The target is a MarR family winged helix-turn-helix transcriptional regulator.

Target sequence: MDLSQESKATFGKFISAVYWQRNSFFLKRFNKFNIGCGQYRFLLNLYLQDGITQEELSSKLMVDKATTARAIKKLEEEGYVSRSVLEEDKRAYKIMITEKSLSIKKEFFEILDEWENEVMRNLSVEEKKSLLHLLEKIASSNIS

Starting binder sequence: SEEEELEYALEELLEDAEVLDLLFKNMISMETAESLARRAYEAAGGGDEEDKMKEAIEILKKLVKEVAEAQ

All structures here are predicted, and every statement about binding is computed from their interfaces, not measured.

Round 1 changes the binder's glutamate 15 to lysine and isoleucine 28 to methionine. The variant is predicted to bind more weakly and is dropped. In the starting design, Glu15 hydrogen-bonds to the backbone of target Cys37 and Gly38, and the Ile28 backbone bonds to target Trp20. The variant has no reliable pose. Lysine cannot accept hydrogen bonds as a carboxylate does, which may contribute to the loss.

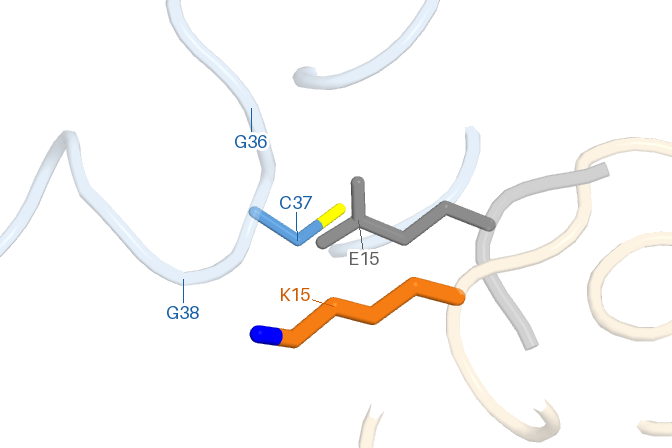
Glutamate 15 to lysine, with the old side chain gray, the new one orange and target Gly36, Cys37 and Gly38 blue. Dashes in these pictures mark polar contacts in a single prediction; a bond that most other predictions lack is treated as absent in the text.

Round 2, alanine 17 to leucine with phenylalanine 24 to tryptophan, ranks higher and becomes the parent sequence. Both positions lie in binder helix 2. Ala17 only grazes target Leu27, whereas Leu17 rests against target Leu27 and Lys28. Trp24 covers the same target residues as phenylalanine: Ala17, Trp20 and Gln21. Greater nonpolar burial is a plausible cause, though neither mutation is tested alone.

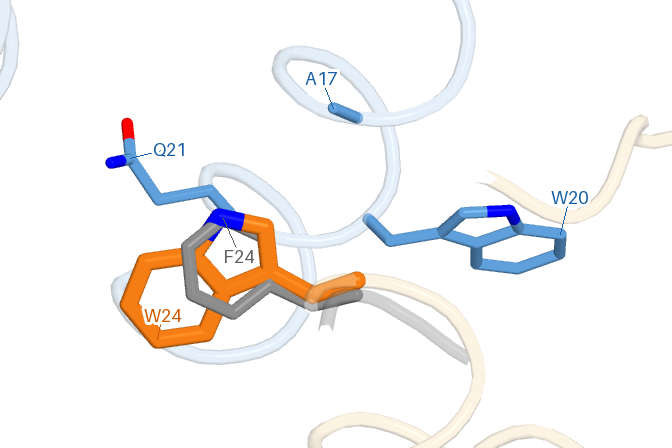
Phenylalanine 24 to tryptophan, beside target Ala17, Trp20 and Gln21.

Round 3 takes glutamate 15 to methionine and glutamate 31 to phenylalanine, a large predicted loss. The binder can no longer be placed with confidence. Methionine lacks the carboxylate that bonds to the backbone of target Cys37. Binder Glu31, in helix 3, has no consistent target contact, so phenylalanine there may simply expose a hydrophobic ring.

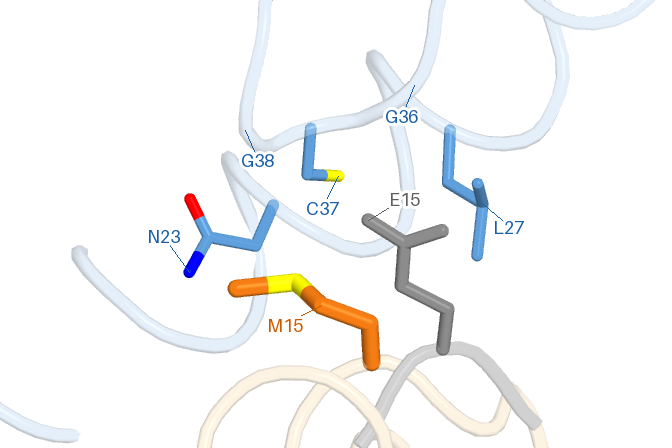
Glutamate 15 to methionine, near target Asn23, Leu27, Gly36, Cys37 and Gly38.

In round 4, leucine 23 to valine and serine 29 to threonine are expected to reduce affinity sharply. In the parent sequence, Leu23 lies against target Trp20, while loop residue Ser29 brushes target Ser16 and Trp20. No dependable complex emerges. Valine is shorter than leucine and less suited to a helix, so it may support the target's ring poorly; threonine could also disturb the loop.

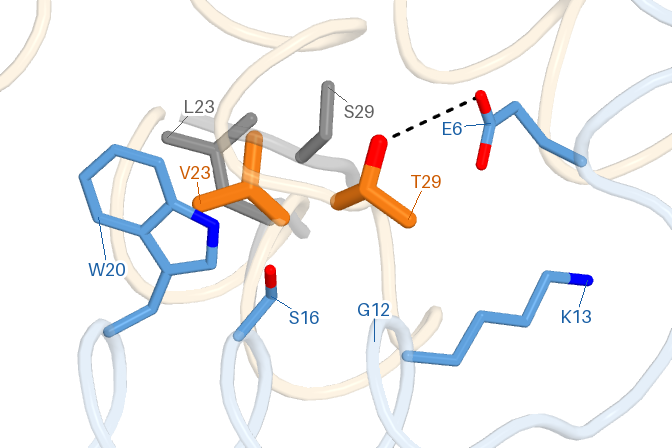
Serine 29 to threonine and leucine 23 to valine, with target Lys13, Ser16 and Trp20.

Round 5 mutates methionine 30 to proline. This design is predicted to bind much more tightly and is carried forward. Both side chains pack against target Tyr19 and Trp20, so the contacts alone do not explain the gain. Position 30 begins binder helix 3, where proline is often comfortable, and its rigid ring may hold the adjoining loop in a useful shape.

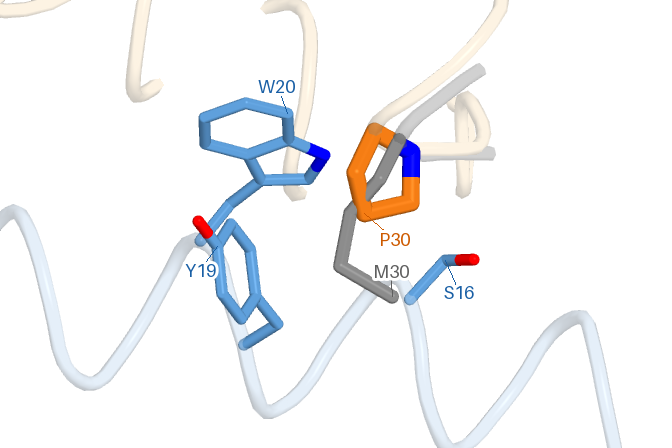
Methionine 30 to proline, beside target Ser16, Tyr19 and Trp20.

Round 6 combines glutamate 4 to histidine, glutamate 15 to leucine, tryptophan 24 to alanine and methionine 27 to isoleucine. It ranks far lower, with an uncertain pose. The mutations remove the carboxylates that engage target Lys73 and the Cys37 backbone, along with the ring over target Ala17 and Gln21. They also reshape the side chain facing target Lys13, Phe14 and Ala17. Their effects cannot be separated.

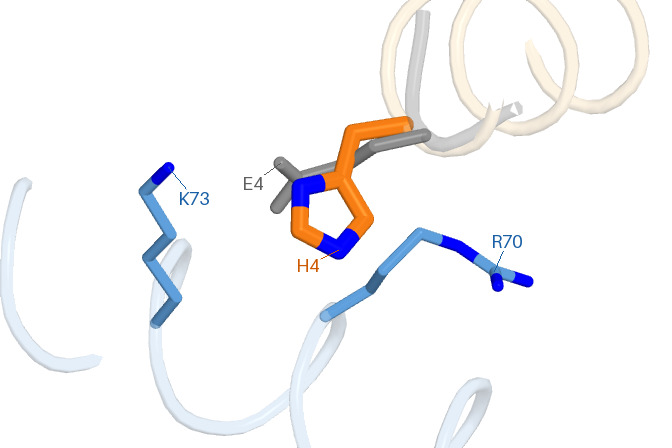
Glutamate 4 to histidine, overlaid on the parent's pose near target Arg70 and Lys73.

Round 7 introduces tyrosine 8 to proline, glutamate 11 to tryptophan, leucine 17 to alanine and proline 30 to alanine. The set is predicted to be severely damaging, and its placement is unresolved. In the parent sequence, Tyr8 leans on target Arg70 and Lys74, and Glu11 forms a salt bridge with that arginine. Proline within helix 1 may distort this region, while the alanines offer less packing surface elsewhere.

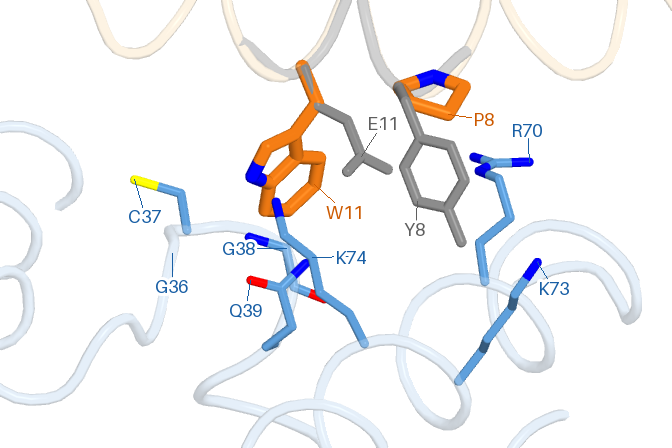
Tyrosine 8 to proline and glutamate 11 to tryptophan, overlaid on the parent's pose near target Gln39, Arg70 and Lys74.

Round 8, leucine 14 to phenylalanine with threonine 32 to glutamate, is predicted to be tolerated, ranking about level, and the parent sequence stays. Unlike leucine, binder Phe14 reaches target Trp20, while position 32 still has no steady partner. Binder Leu20 gains contact with target Leu27, but binder Glu4 loses its salt bridge to target Lys73. These changes may offset each other.

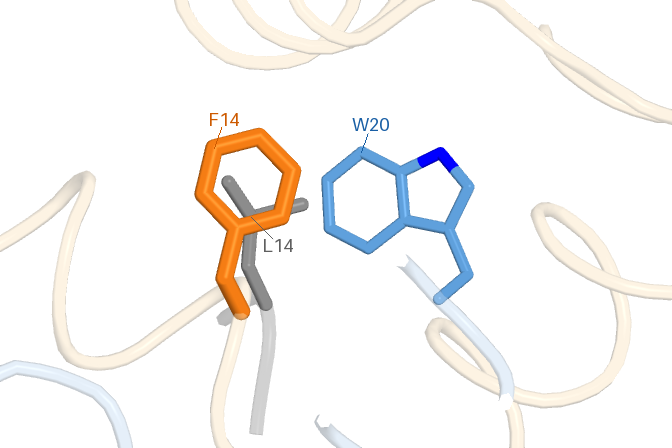
Leucine 14 to phenylalanine, beside target Trp20.

Round 9 changes tyrosine 8 to alanine, isoleucine 28 to methionine, serine 29 to alanine and proline 30 to leucine. Predicted binding is far weaker, with no trustworthy pose. Alanine cannot supply tyrosine's broad surface against target Arg70 and Lys74. The other mutations alter the turn into helix 3, possibly loosening its fit around target Tyr19 and Trp20.

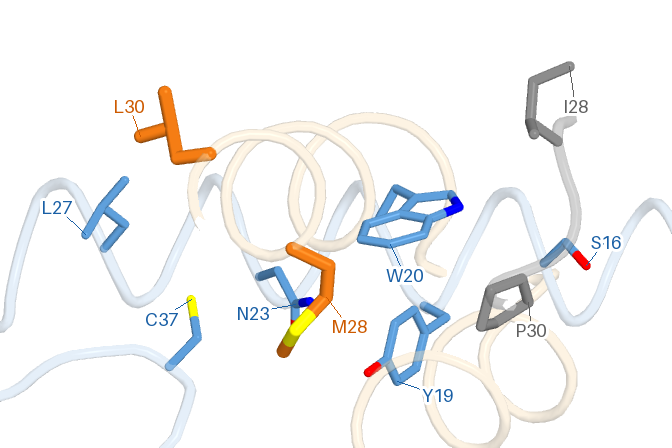
Proline 30 to leucine and isoleucine 28 to methionine, overlaid on the parent's pose near target Tyr19, Trp20 and Asn23.

Round 10, glutamate 7 to alanine, is a predicted loss. Glu7, in binder helix 1, packs against target Arg70 and pairs with its charge; alanine hardly reaches it. Binder Glu11 gains a hydrogen bond to target Gln39, while binder Glu4 loses its bridge to target Lys73. An acidic side chain appears to suit this basic patch.

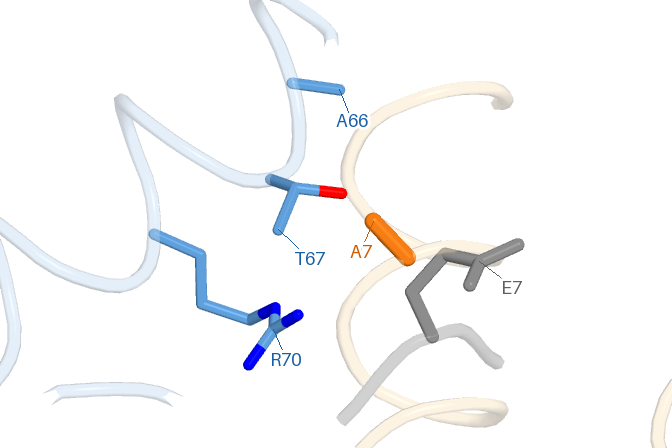
Glutamate 7 to alanine, near target Ala66, Thr67 and Arg70.

Round 11 pairs glutamate 7 to alanine with serine 29 to alanine and ranks lower than the parent sequence. Position 7 loses its hold on target Arg70, and binder Glu4 and Glu11 change as in round 10. Ala29, like serine, only skims target Ser16 and Trp20. The missing Glu7 carboxylate is probably enough to explain the result.

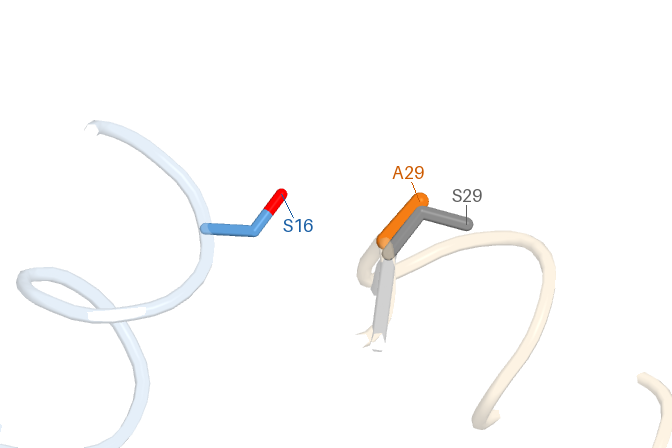
Serine 29 to alanine, beside target Ser16.

In round 12, glutamate 7 to alanine with tryptophan 24 to alanine is expected to reduce affinity greatly. The model finds no convincing arrangement. Because the drop exceeds that of Ala7 alone, removing the ring from target Ala17 and Gln21 seems costly in this already weakened background.

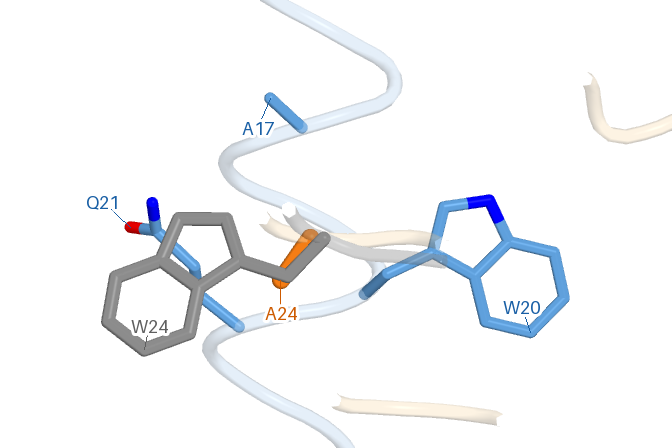
Tryptophan 24 to alanine, beside target Ala17, Trp20 and Gln21.

Round 13 mutates leucine 23 to asparagine, which is predicted to be highly damaging. This mutation alone leaves the pose uncertain. Binder Leu23 presents a nonpolar surface to target Trp20, and a shorter, polar amide probably covers that ring poorly while being costly to withdraw from water.

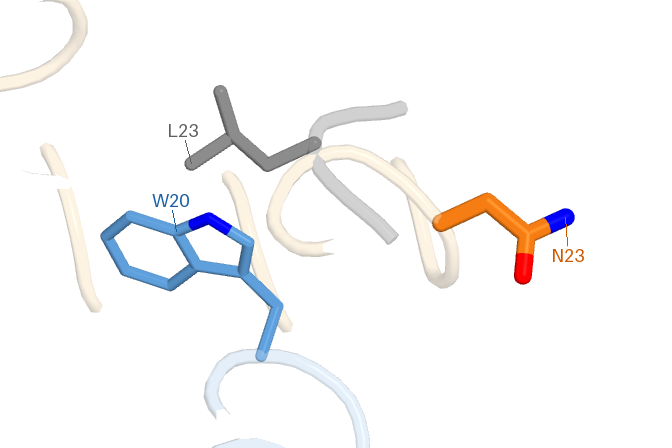
Leucine 23 to asparagine, overlaid on the parent's pose beside target Trp20.

Round 14 brings together glutamate 4 to phenylalanine, leucine 17 to methionine, leucine 23 to glutamine and proline 30 to serine. The design ranks far lower and cannot be positioned reliably. Another amide facing target Trp20 could be sufficient cause. Losing the proline, removing the charge opposite target Lys73 and altering the packing on target Leu27 and Lys28 may also matter.

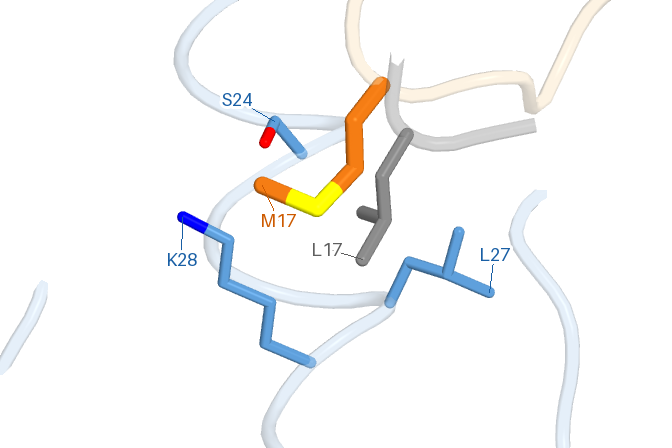
Leucine 17 to methionine, overlaid on the parent's pose near target Ser24, Leu27 and Lys28.

Round 15, leucine 17 to serine with leucine 23 to arginine, gives a steep predicted loss and no settled pose. Both mutations make the contact face of helix 2 more polar. Serine offers little surface to target Leu27 and Lys28, and the long, charged arginine may fit badly against target Trp20.

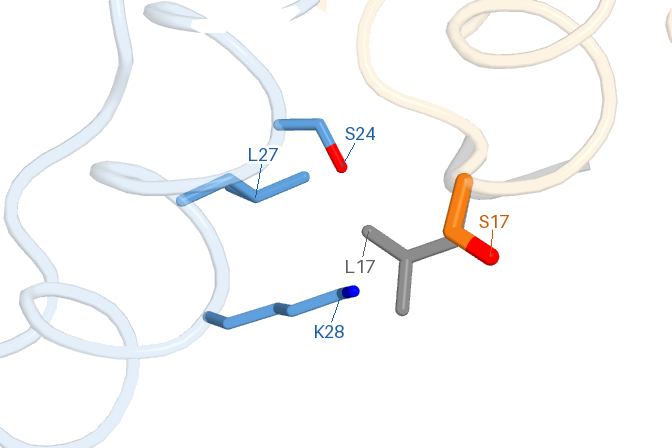
Leucine 17 to serine, overlaid on the parent's pose near target Ser24, Leu27 and Lys28.

Round 16 changes glutamate 15 to aspartate, aspartate 16 to asparagine, tryptophan 24 to alanine and lysine 52 to arginine. The combination is predicted to be advantageous and is kept. Asp15 preserves the carboxylate, the packing on target Leu27 and Cys37, and the bond to the Cys37 backbone. Asn16 lightly touches target Leu27, Ala24 meets target Trp20 and Gln21, and Arg52, in helix 4, has no lasting target contact.

Binder Leu17 now packs against target Ser24, binder Asp21 hydrogen-bonds to that serine, and binder Leu20 reaches target Leu27, although the Glu4 bridge to target Lys73 disappears. Helix 2 may settle closer with a small residue at position 24. However, Ala24 also appears in the large losses of rounds 6 and 12, so its effect likely depends on context, and no single mutation earns the credit.

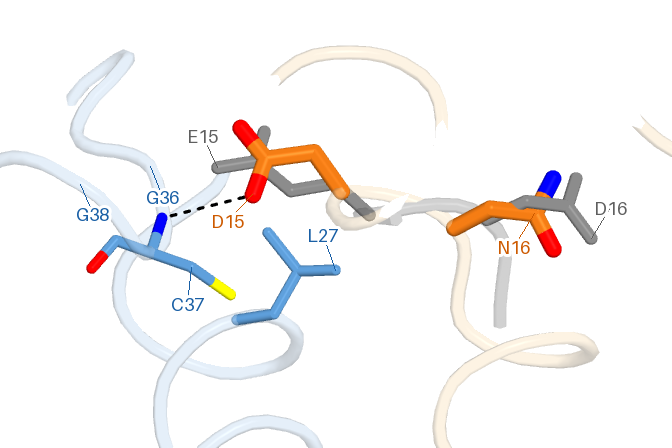
Glutamate 15 to aspartate and aspartate 16 to asparagine, near target Leu27, Gly36, Cys37 and Gly38.

The round 16 design is the best overall. It has a confident modelled interface and ranks far higher than the start, from which it differs by Asp15, Asn16, Leu17, Ala24, Pro30 and Arg52.

Final binder sequence: SEEEELEYALEELLDNLEVLDLLAKNMISPETAESLARRAYEAAGGGDEEDRMKEAIEILKKLVKEVAEAQ

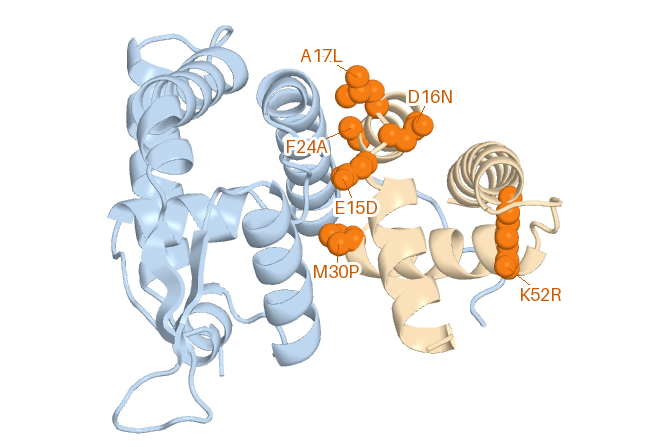
The final complex, with the target pale blue, the binder pale orange and side chains that differ from the start as orange spheres.

The predictions favor a binder that surrounds target Trp20 with nonpolar side chains, here Leu20, Leu23, Ala24, Pro30 and Ala33, and offers it a backbone hydrogen bond from Ile28. Single mutations give the clearest support for leucine at 23 and proline at 30, while position 24 can be large or small depending on context. Binder Leu17 extends the packing toward target Leu27 and Lys28, and binder Met27 covers target Lys13, Phe14 and Ala17.

Around this core, the predictions favor acidic residues: binder Glu7 and Glu11 opposite target Arg70, with Tyr8 packed alongside, and a carboxylate at position 15 for the backbone of target Cys37. The salt bridge from binder Glu4 appears dispensable. They disfavor a polar residue at position 23 and removal of the charge at 7. On the weaker evidence of combined mutations, they also argue against a nonacidic residue at 15, valine at 23 and proline within helix 1.